Mutating a minibinder against a Leucobacter AraC family regulator

The binder covered a largely helical surface of an AraC family transcriptional regulator from Leucobacter. One patch offered leucines and a tyrosine, and another offered hydrophobic side chains bordered by arginines.

Target: MGESRSAILLLGALLLEAYGDGGARLLTAQHRDANPDHALVRRFQLAVRVAPNATHGVAWHARALGVSTRTLTELVRDVSDATPGELVRAGIAAEAARRLRASGDPIYRVAAQLGFSDPAYFSRFVRRELGAAPGQLRAAR

Starting binder, 80 residues: SPAAERGEAFLDSLSPEGLREKAAVVRAAFPGADFSGDASPDNPNYVAFMLAVSEFVDPDSDGFLSVARLLYEIVRRADR

Co-folded model of the target and the binder:
């Protein structure tokens, strides 16, 4: 917050033009950054949700957030009593479950889309994180 | 998604001059953003841009991903 008022108003006008009445409402004063440490952890959690990929390890996320891996680890543990690695794996697993249930794509394609070069490793990952193999998750839908 | 389709249609409707005007708006709203690379989750510049957008648009809203992609692509296309 604290950006030019005119820049924010023009952005709102742009979104109104693109999406109608709902677009401008998306941009209003939705400020969530009262605690900088909590804001960073929320941004990490968002990044895990929007960019779930096996090649996006803790270092990749720390770079995207502009912090060291040590800082990210400390903050995530303080807020959630988890490691960033645990949260990254959980996010990838959640997206895997969603894709396996949402489509009939071959399991190897889902694995590749999520950055796994080895479908057998993907299957072991899914079983470890979710308690069932990819085929079992798909059948249970 | 309907939001993604609306964003793409809007983007395709813009003249080169319209793109330049909208890109200036986006750059002014996000002065630290780096628009190098594709609008892809694999591009850390795009991920950083999405995080910046989340300061102004609720990331849990149905339109968040569509808005982030649209704003990034406006600048990308204006630079072509």
């Amino acid at each position: 917050m604290g950006e030019s008022r005119s820049a924010i108003l023009l952005l709102g006008a742009l979104l109104l033009e693109a999406y109608g009445d709902g677009g401008a409402r998306l941009l209003t004063a939705q400020h969530r950054d009262a605690n900088p440490d909590h804001a960073l952890v929320r941004r990490f959690q968002l990044a895990v949700r929007v960019a779930p990929n096996a090649t996006h390890g803790v270092a990749w996320h720390a770079r995207a957030l502009g912090v060291s891996t040590r800082t990210l680890t400390e903050l995530v543990r303080d807020v959630s009593d988890a490691t960033p690695g645990e949260l990254v794996r959980a996010g990838i697993a959640a997206e895997a479950a969603r894709r396996l249930r949402a489509s009939g794509d071959p399991i190897y394609r889902v694995a590749a889309q999520l950055g796994f070069s080895d479908p057998a490793y993907f299957s072991r990952f899914v079983r470890r994180e979710l308690g069932a193999a990819p085929g079992q998750l798909r059948a249970a839908r | 998604s309907p939001a993604a389709e609306r964003g793409e249609a809007f983007l395709d409707s813009l003249s080169p001059e319209g793109l330049r005007e909208k890109a200036a708006v986006v750059r002014a709203a996000f002065p630290g953003a780096d628009f190098s690379g594709d609008a892809s989750p694999d591009n850390p510049n795009y991920v950083a841009f999405m995080l910046a957008v989340s300061e102004f648009v609720d990331p849990d809203s149905d339109g968040f991903l569509s808005v982030a992609r649209l704003l990034y692509e406006i600048v990308r296309r204006a630079d072509r």

Binder helices 1, 2 and 4 covered target L11, L14 and Y19, while helix 3 lay against target R43, L46 and W60. All structures and outcomes were computed rather than measured, with changes in binding reflecting how a structure prediction model rated each interface.

Round 1 tried D58Y, V67I and I74T, and predicted affinity fell. In helix 4, binder V67 had packed against target L15 and Y19, and binder I74 against target L14. Polar threonine may have suited that leucine poorly, but the variant could not be placed reliably enough to tell.

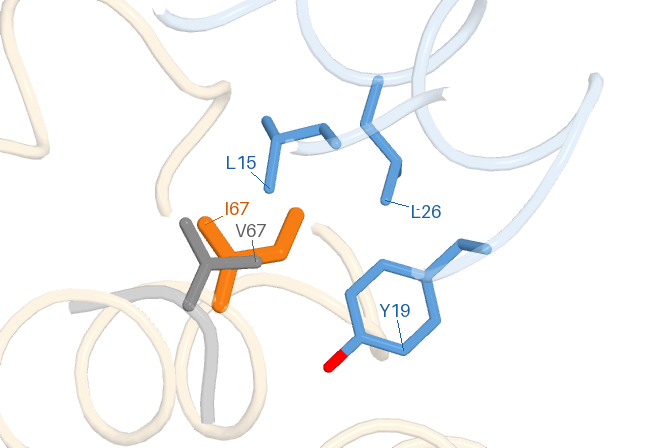
V67I beside target L15, Y19 and L26, with the old side chain gray, the new one orange and target residues blue. The close-ups each come from a single predicted structure, whose polar contacts are dashed; only those that persist from model to model count as bonds in the text.

With A28V, A29Y and E55Q in round 2, predicted binding was weaker. The helix 2 alanines had only grazed the target near A7, and glutamine removed the charge behind a salt bridge to target R43. Crowding or lost attraction was plausible, though the new pose was uncertain.

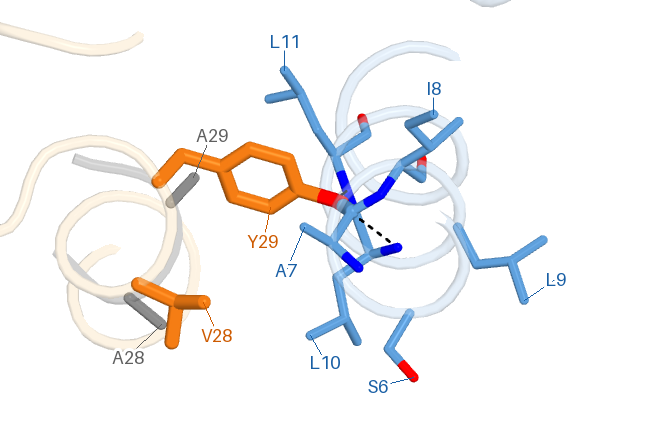
A29Y and A28V near target A7, L10 and L11.

Round 3 combined A28V, V57N and P59F, and the modelled interface deteriorated. Binder loop residues V57 and P59 had rested on target L26 and L46, respectively. No dependable pose emerged to show whether added polarity, extra bulk or the loss of proline's rigidity mattered.

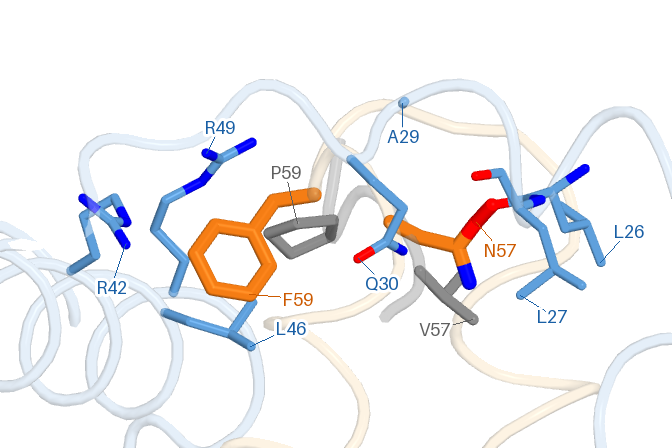
V57N and P59F near target L26, L46 and R49.

Round 4 introduced G7A, P41R and L51A, and predicted affinity rose sharply. Binder A7 packed against target Y19, which glycine had only brushed, and the loop arginine hydrogen-bonded to the backbone of target V50. Binder A51 kept target R43 and L46 but gave up A47 and L65.

Nearby, binder V47 gained target A47 and A51, and binder S54 gained target L46, suggesting that a smaller side chain let helix 3 settle. Binder E55 lost its bridge to target R43 but was paired with R42. No mutation could be credited alone, and all three passed into the incumbent, the best design so far.

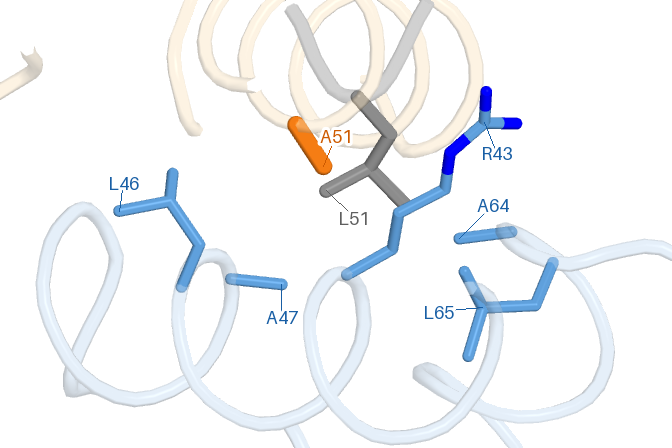
L51A among target R43, L46, A47 and L65.

After A7L, E55F and V57L in round 5, computed binding went down steeply. The replaced residues had met target Y19, R42 and L26, respectively. Phenylalanine could not supply a salt bridge and leucine may have crowded target Y19, but there was no trustworthy pose to inspect.

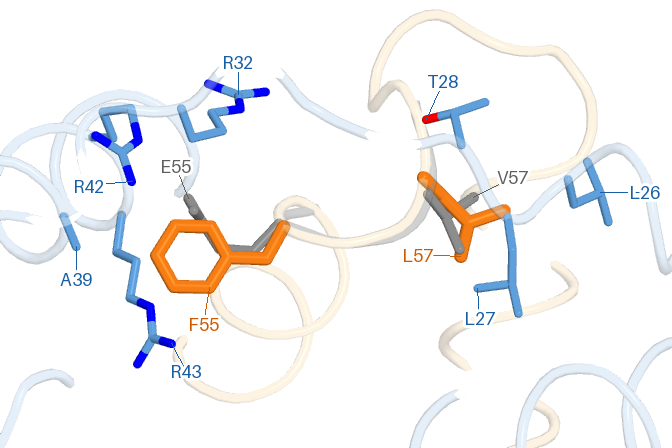
E55F and V57L laid onto the earlier design's pose, near target L26, R42 and R43.

The round 6 variant, F10K, R41E and V67D, was predicted to bind far more weakly. Binder K10 hydrogen-bonded to the backbone of target A18, and binder D67 bridged to target R25, but bonds to target V50, Y19 and T28 disappeared. Placing a carboxylate against target L15 was probably costly too.

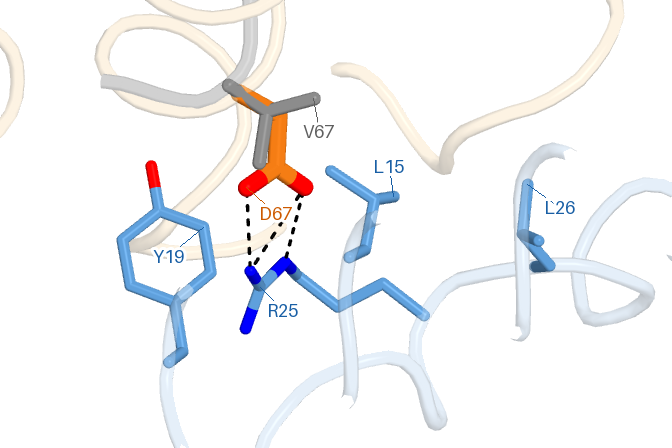
V67D beside target L15, Y19 and R25.

Round 7 brought P44R, A51M and D58R, and the modelled interface deteriorated badly. Binder R44 sat near the like charge of target R63. Methionine reached target A47 and L65, as leucine once had, while binder S54 lost target L46 and binder E55 lost target R42. Bulk at position 51 may have unseated helix 3.

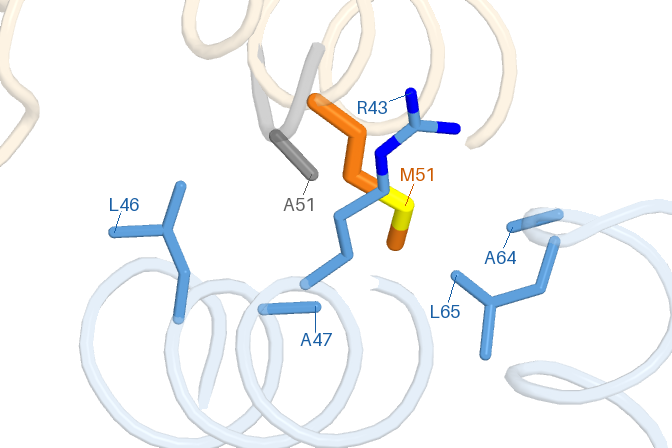
A51M among target R43, A47 and L65.

With E8R, F56W and G63A in round 8, predicted binding was stronger. The larger ring of binder W56, ending helix 3, kept target I8 and added E3 and A29. Binder A63 set its methyl against target L26, and binder E55 gained a backbone hydrogen bond with target Q30. Binder R8 made no lasting contact, so the added packing seemed the likelier cause. All three mutations joined the incumbent.

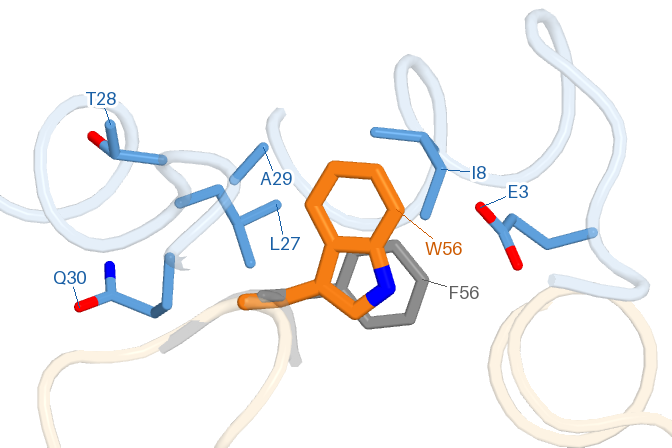
F56W beside target E3, I8, T28 and A29.

Round 9 tested R6E, A7L and A63I, and predicted affinity fell sharply. Both helix 1 positions lost target Y19, including the arginine's hydrogen bond to its backbone. Binder I63 still met target L26, which pointed suspicion toward helix 1 without clearing the isoleucine.

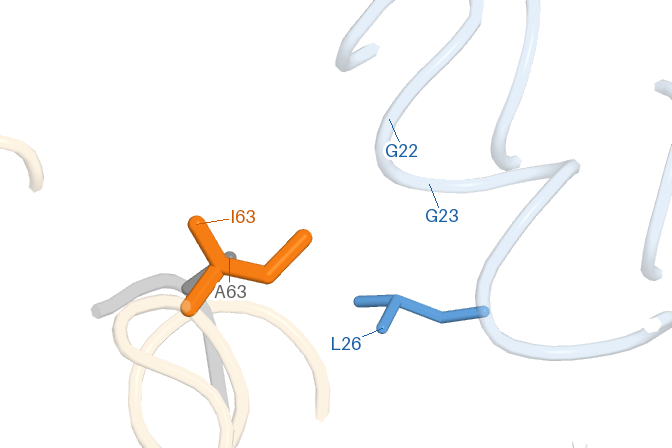
A63I near target G22, G23 and L26.

For F10L, D42G and D60E in round 10, computed binding went far down. Binder L10 retained target E17 and A18, binder E60 still bridged to target R49, and position 42 remained peripheral. Helix 3 lost contacts with target A29 and Q30, but the local contacts did not explain so large a drop.

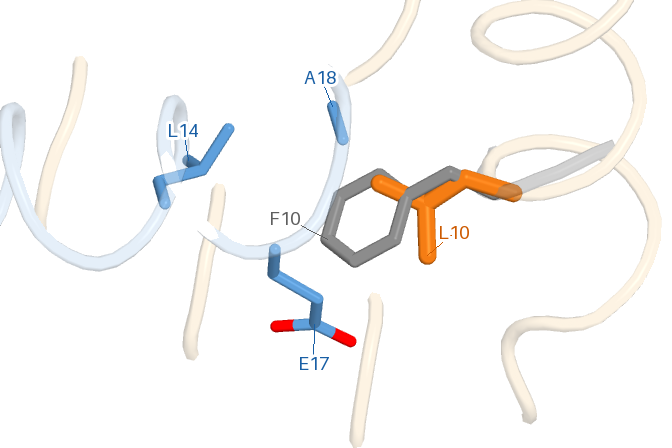
F10L beside target L14, E17 and A18.

Round 11 made V57R, D58E and L70I, and predicted binding was much weaker. Binder E58 gained a salt bridge to target R49, but the pose shifted, and binder positions 6, 7 and 70 all lost target Y19. The new charge pair apparently could not replace the packing around that tyrosine.

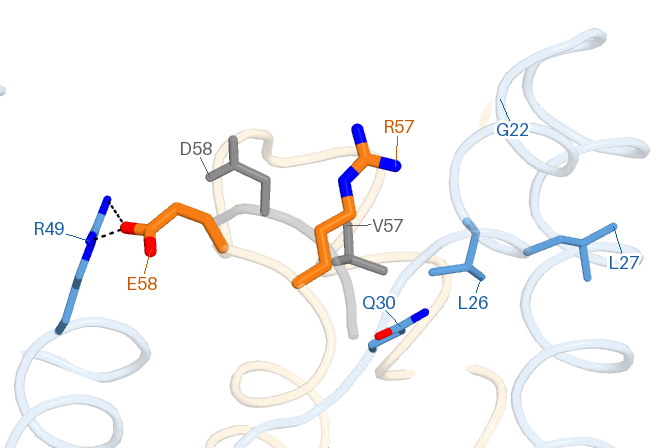
V57R and D58E near target L26, Q30 and R49.

Round 12 applied R41P, S54A and V57M, and predicted affinity fell. Binder A54 kept target L46, and binder M57 packed against target L26. Proline, however, could not donate a hydrogen bond to the backbone of target V50, consistent with the arginine having helped in round 4.

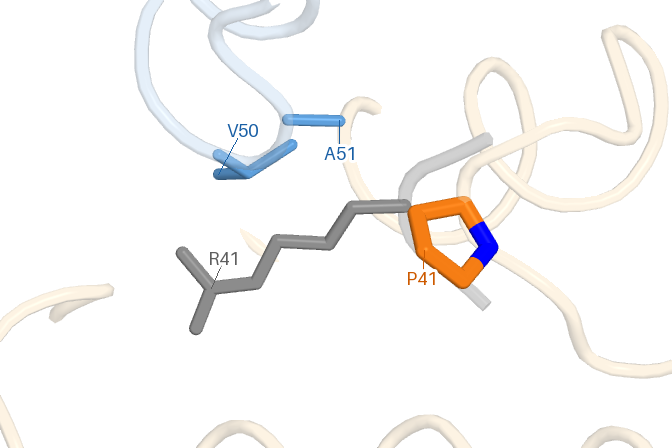
R41P beside target V50 and A51.

With E55M, V67A and L70I in round 13, the modelled interface deteriorated greatly. Methionine traded the salt bridge to target R42 and the backbone bond to Q30 for packing against target A39 and R43. In helix 4, alanine no longer reached target L15 and isoleucine only skimmed Y19, so both patches may have suffered.

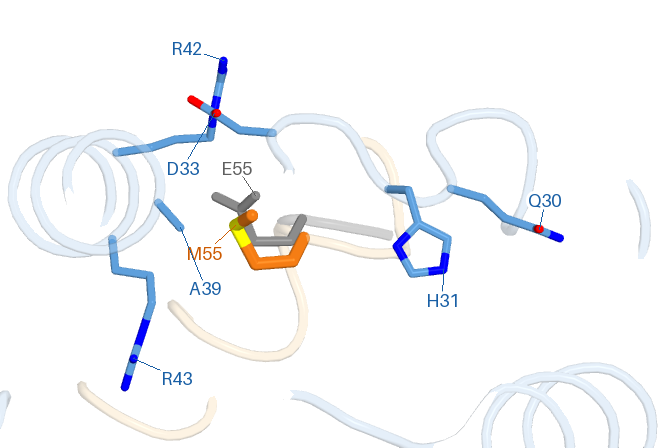
E55M among target Q30, A39, R42 and R43.

The round 14 variant carried D42A, L70K and L71A and was predicted to bind much more weakly. Binder position 70 moved from target Y19 to L14, while binder A71 gave up the leucine's packing against target L11 and L14. Helix 1 also lost contacts with target A18 and Y19, suggesting that the helix 4 leucines supported the whole patch.

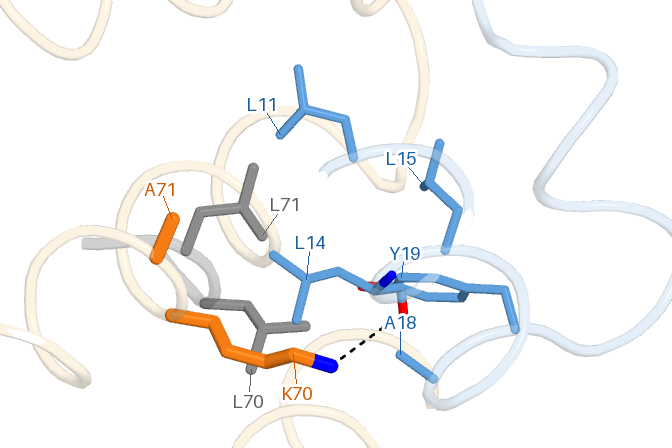
L70K and L71A near target L11, L14 and Y19.

Round 15 combined K22M, D60L and L70A, and computed binding went down heavily. These removed the charges that had paired with target E17 and R49 and shortened a side chain that had touched Y19. Any of them could have mattered, as the variant's placement was unresolved.

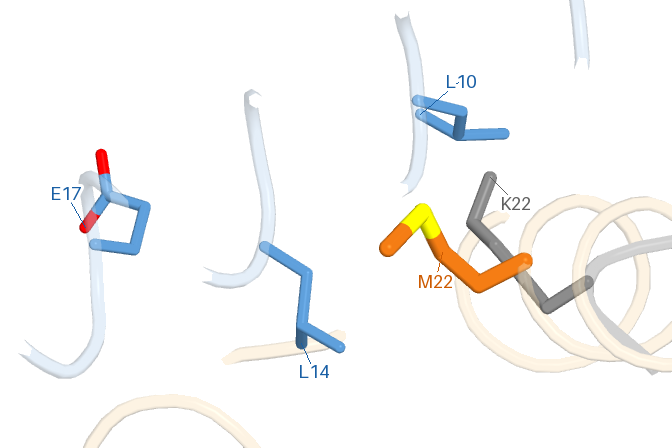
K22M beside target L10, L14 and E17.

After A28M, S54Q and E55R in round 16, predicted affinity fell steeply. Binder M28 found target L10 and binder Q54 added target R32 and R43, but binder R55 lost target Q30 and R42, and binder P44 left target W60 and A64. A positive charge probably suited this arginine-rich surface poorly.

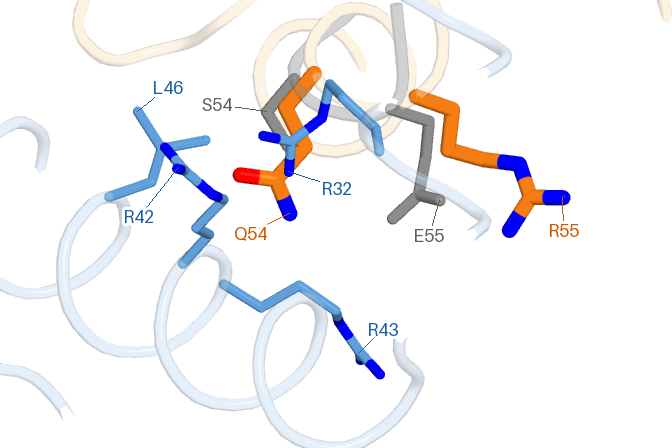
E55R and S54Q near target R32, R42, R43 and L46, with the old binder laid onto the new pose.

Round 17 tried F10Y, D60E and F64Y, and predicted binding was far weaker. Binder Y10 added a hydrogen bond to target E17, the bridge to target R49 survived, and binder Y64 stayed marginal. Contacts with target A29 and Q30 vanished, as in round 10. The shared D60E was therefore a suspect, though it was never tested alone.

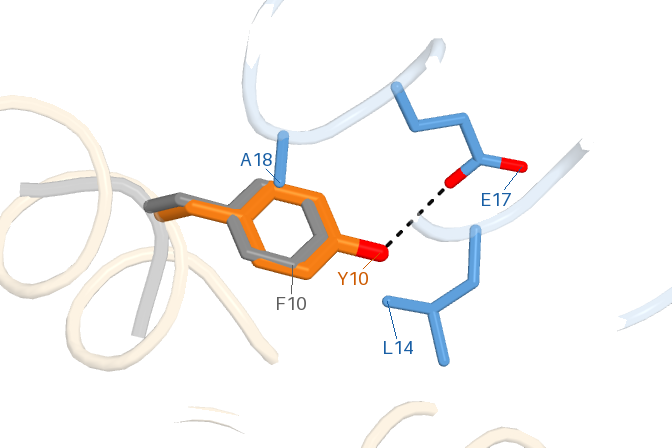
F10Y beside target L14, E17 and A18.

Round 18 introduced A29D, R41G and S66Y, and the modelled interface deteriorated severely. Binder A29 had touched target L11, an unpromising neighbour for a charge, while binder R41 and S66 had hydrogen-bonded to target V50 and Y19. Without a reliable pose, the cause remained open.

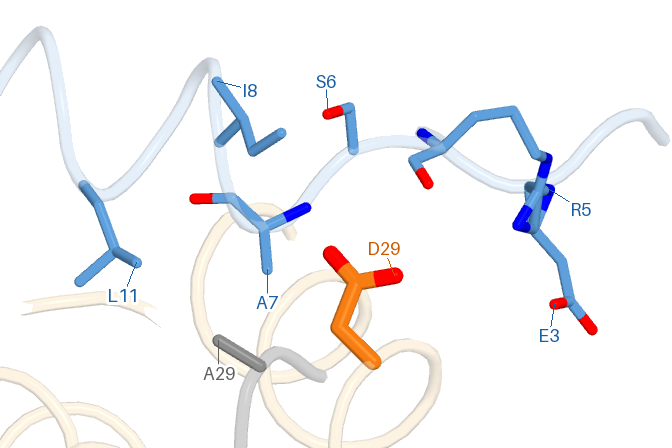
A29D near target A7, I8 and L11.

The best design overall was the incumbent from round 8, carrying G7A, E8R, P41R, L51A, F56W and G63A. It was predicted to bind far more tightly than the start, with a confidently modelled interface.

Final binder: SPAAERARAFLDSLSPEGLREKAAVVRAAFPGADFSGDASRDNPNYVAFMAAVSEWVDPDSDAFLSVARLLYEIVRRADR

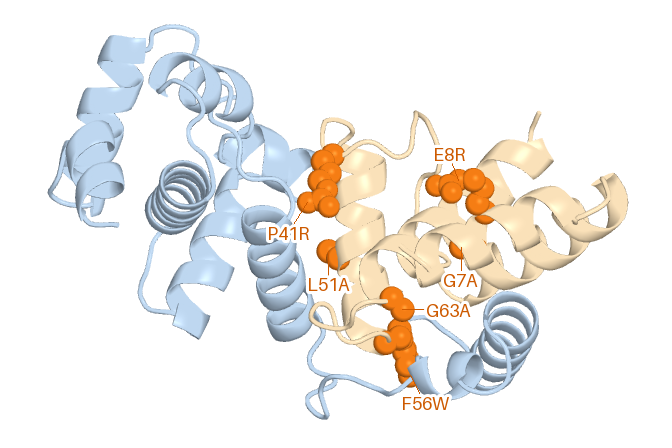
The final complex, with the target pale blue, the binder pale orange and side chains that differ from the start as orange spheres.

Because mutations came in groups, preferences at single positions remained inferences. The predictions favored surrounding target Y19 with binder R6, A7, S66, V67 and L70, mixing hydrogen bonds with close hydrophobic packing, and keeping binder F10 alongside. They favored nonpolar binder V25, A29, L71 and I74 over the target's leucines, alanine at binder positions 51 and 63, and a large aromatic at 56. Among charged residues, they favored binder R41 reaching the backbone of target V50, and binder K22, E55 and D60 opposite target E17, R42 and R49, respectively. They disfavored designs with bulk at binder positions 7 or 51, new charges against the leucine patch, or no acid at 55, and even the conservative D60E and L70I appeared only in variants with much weaker predicted binding.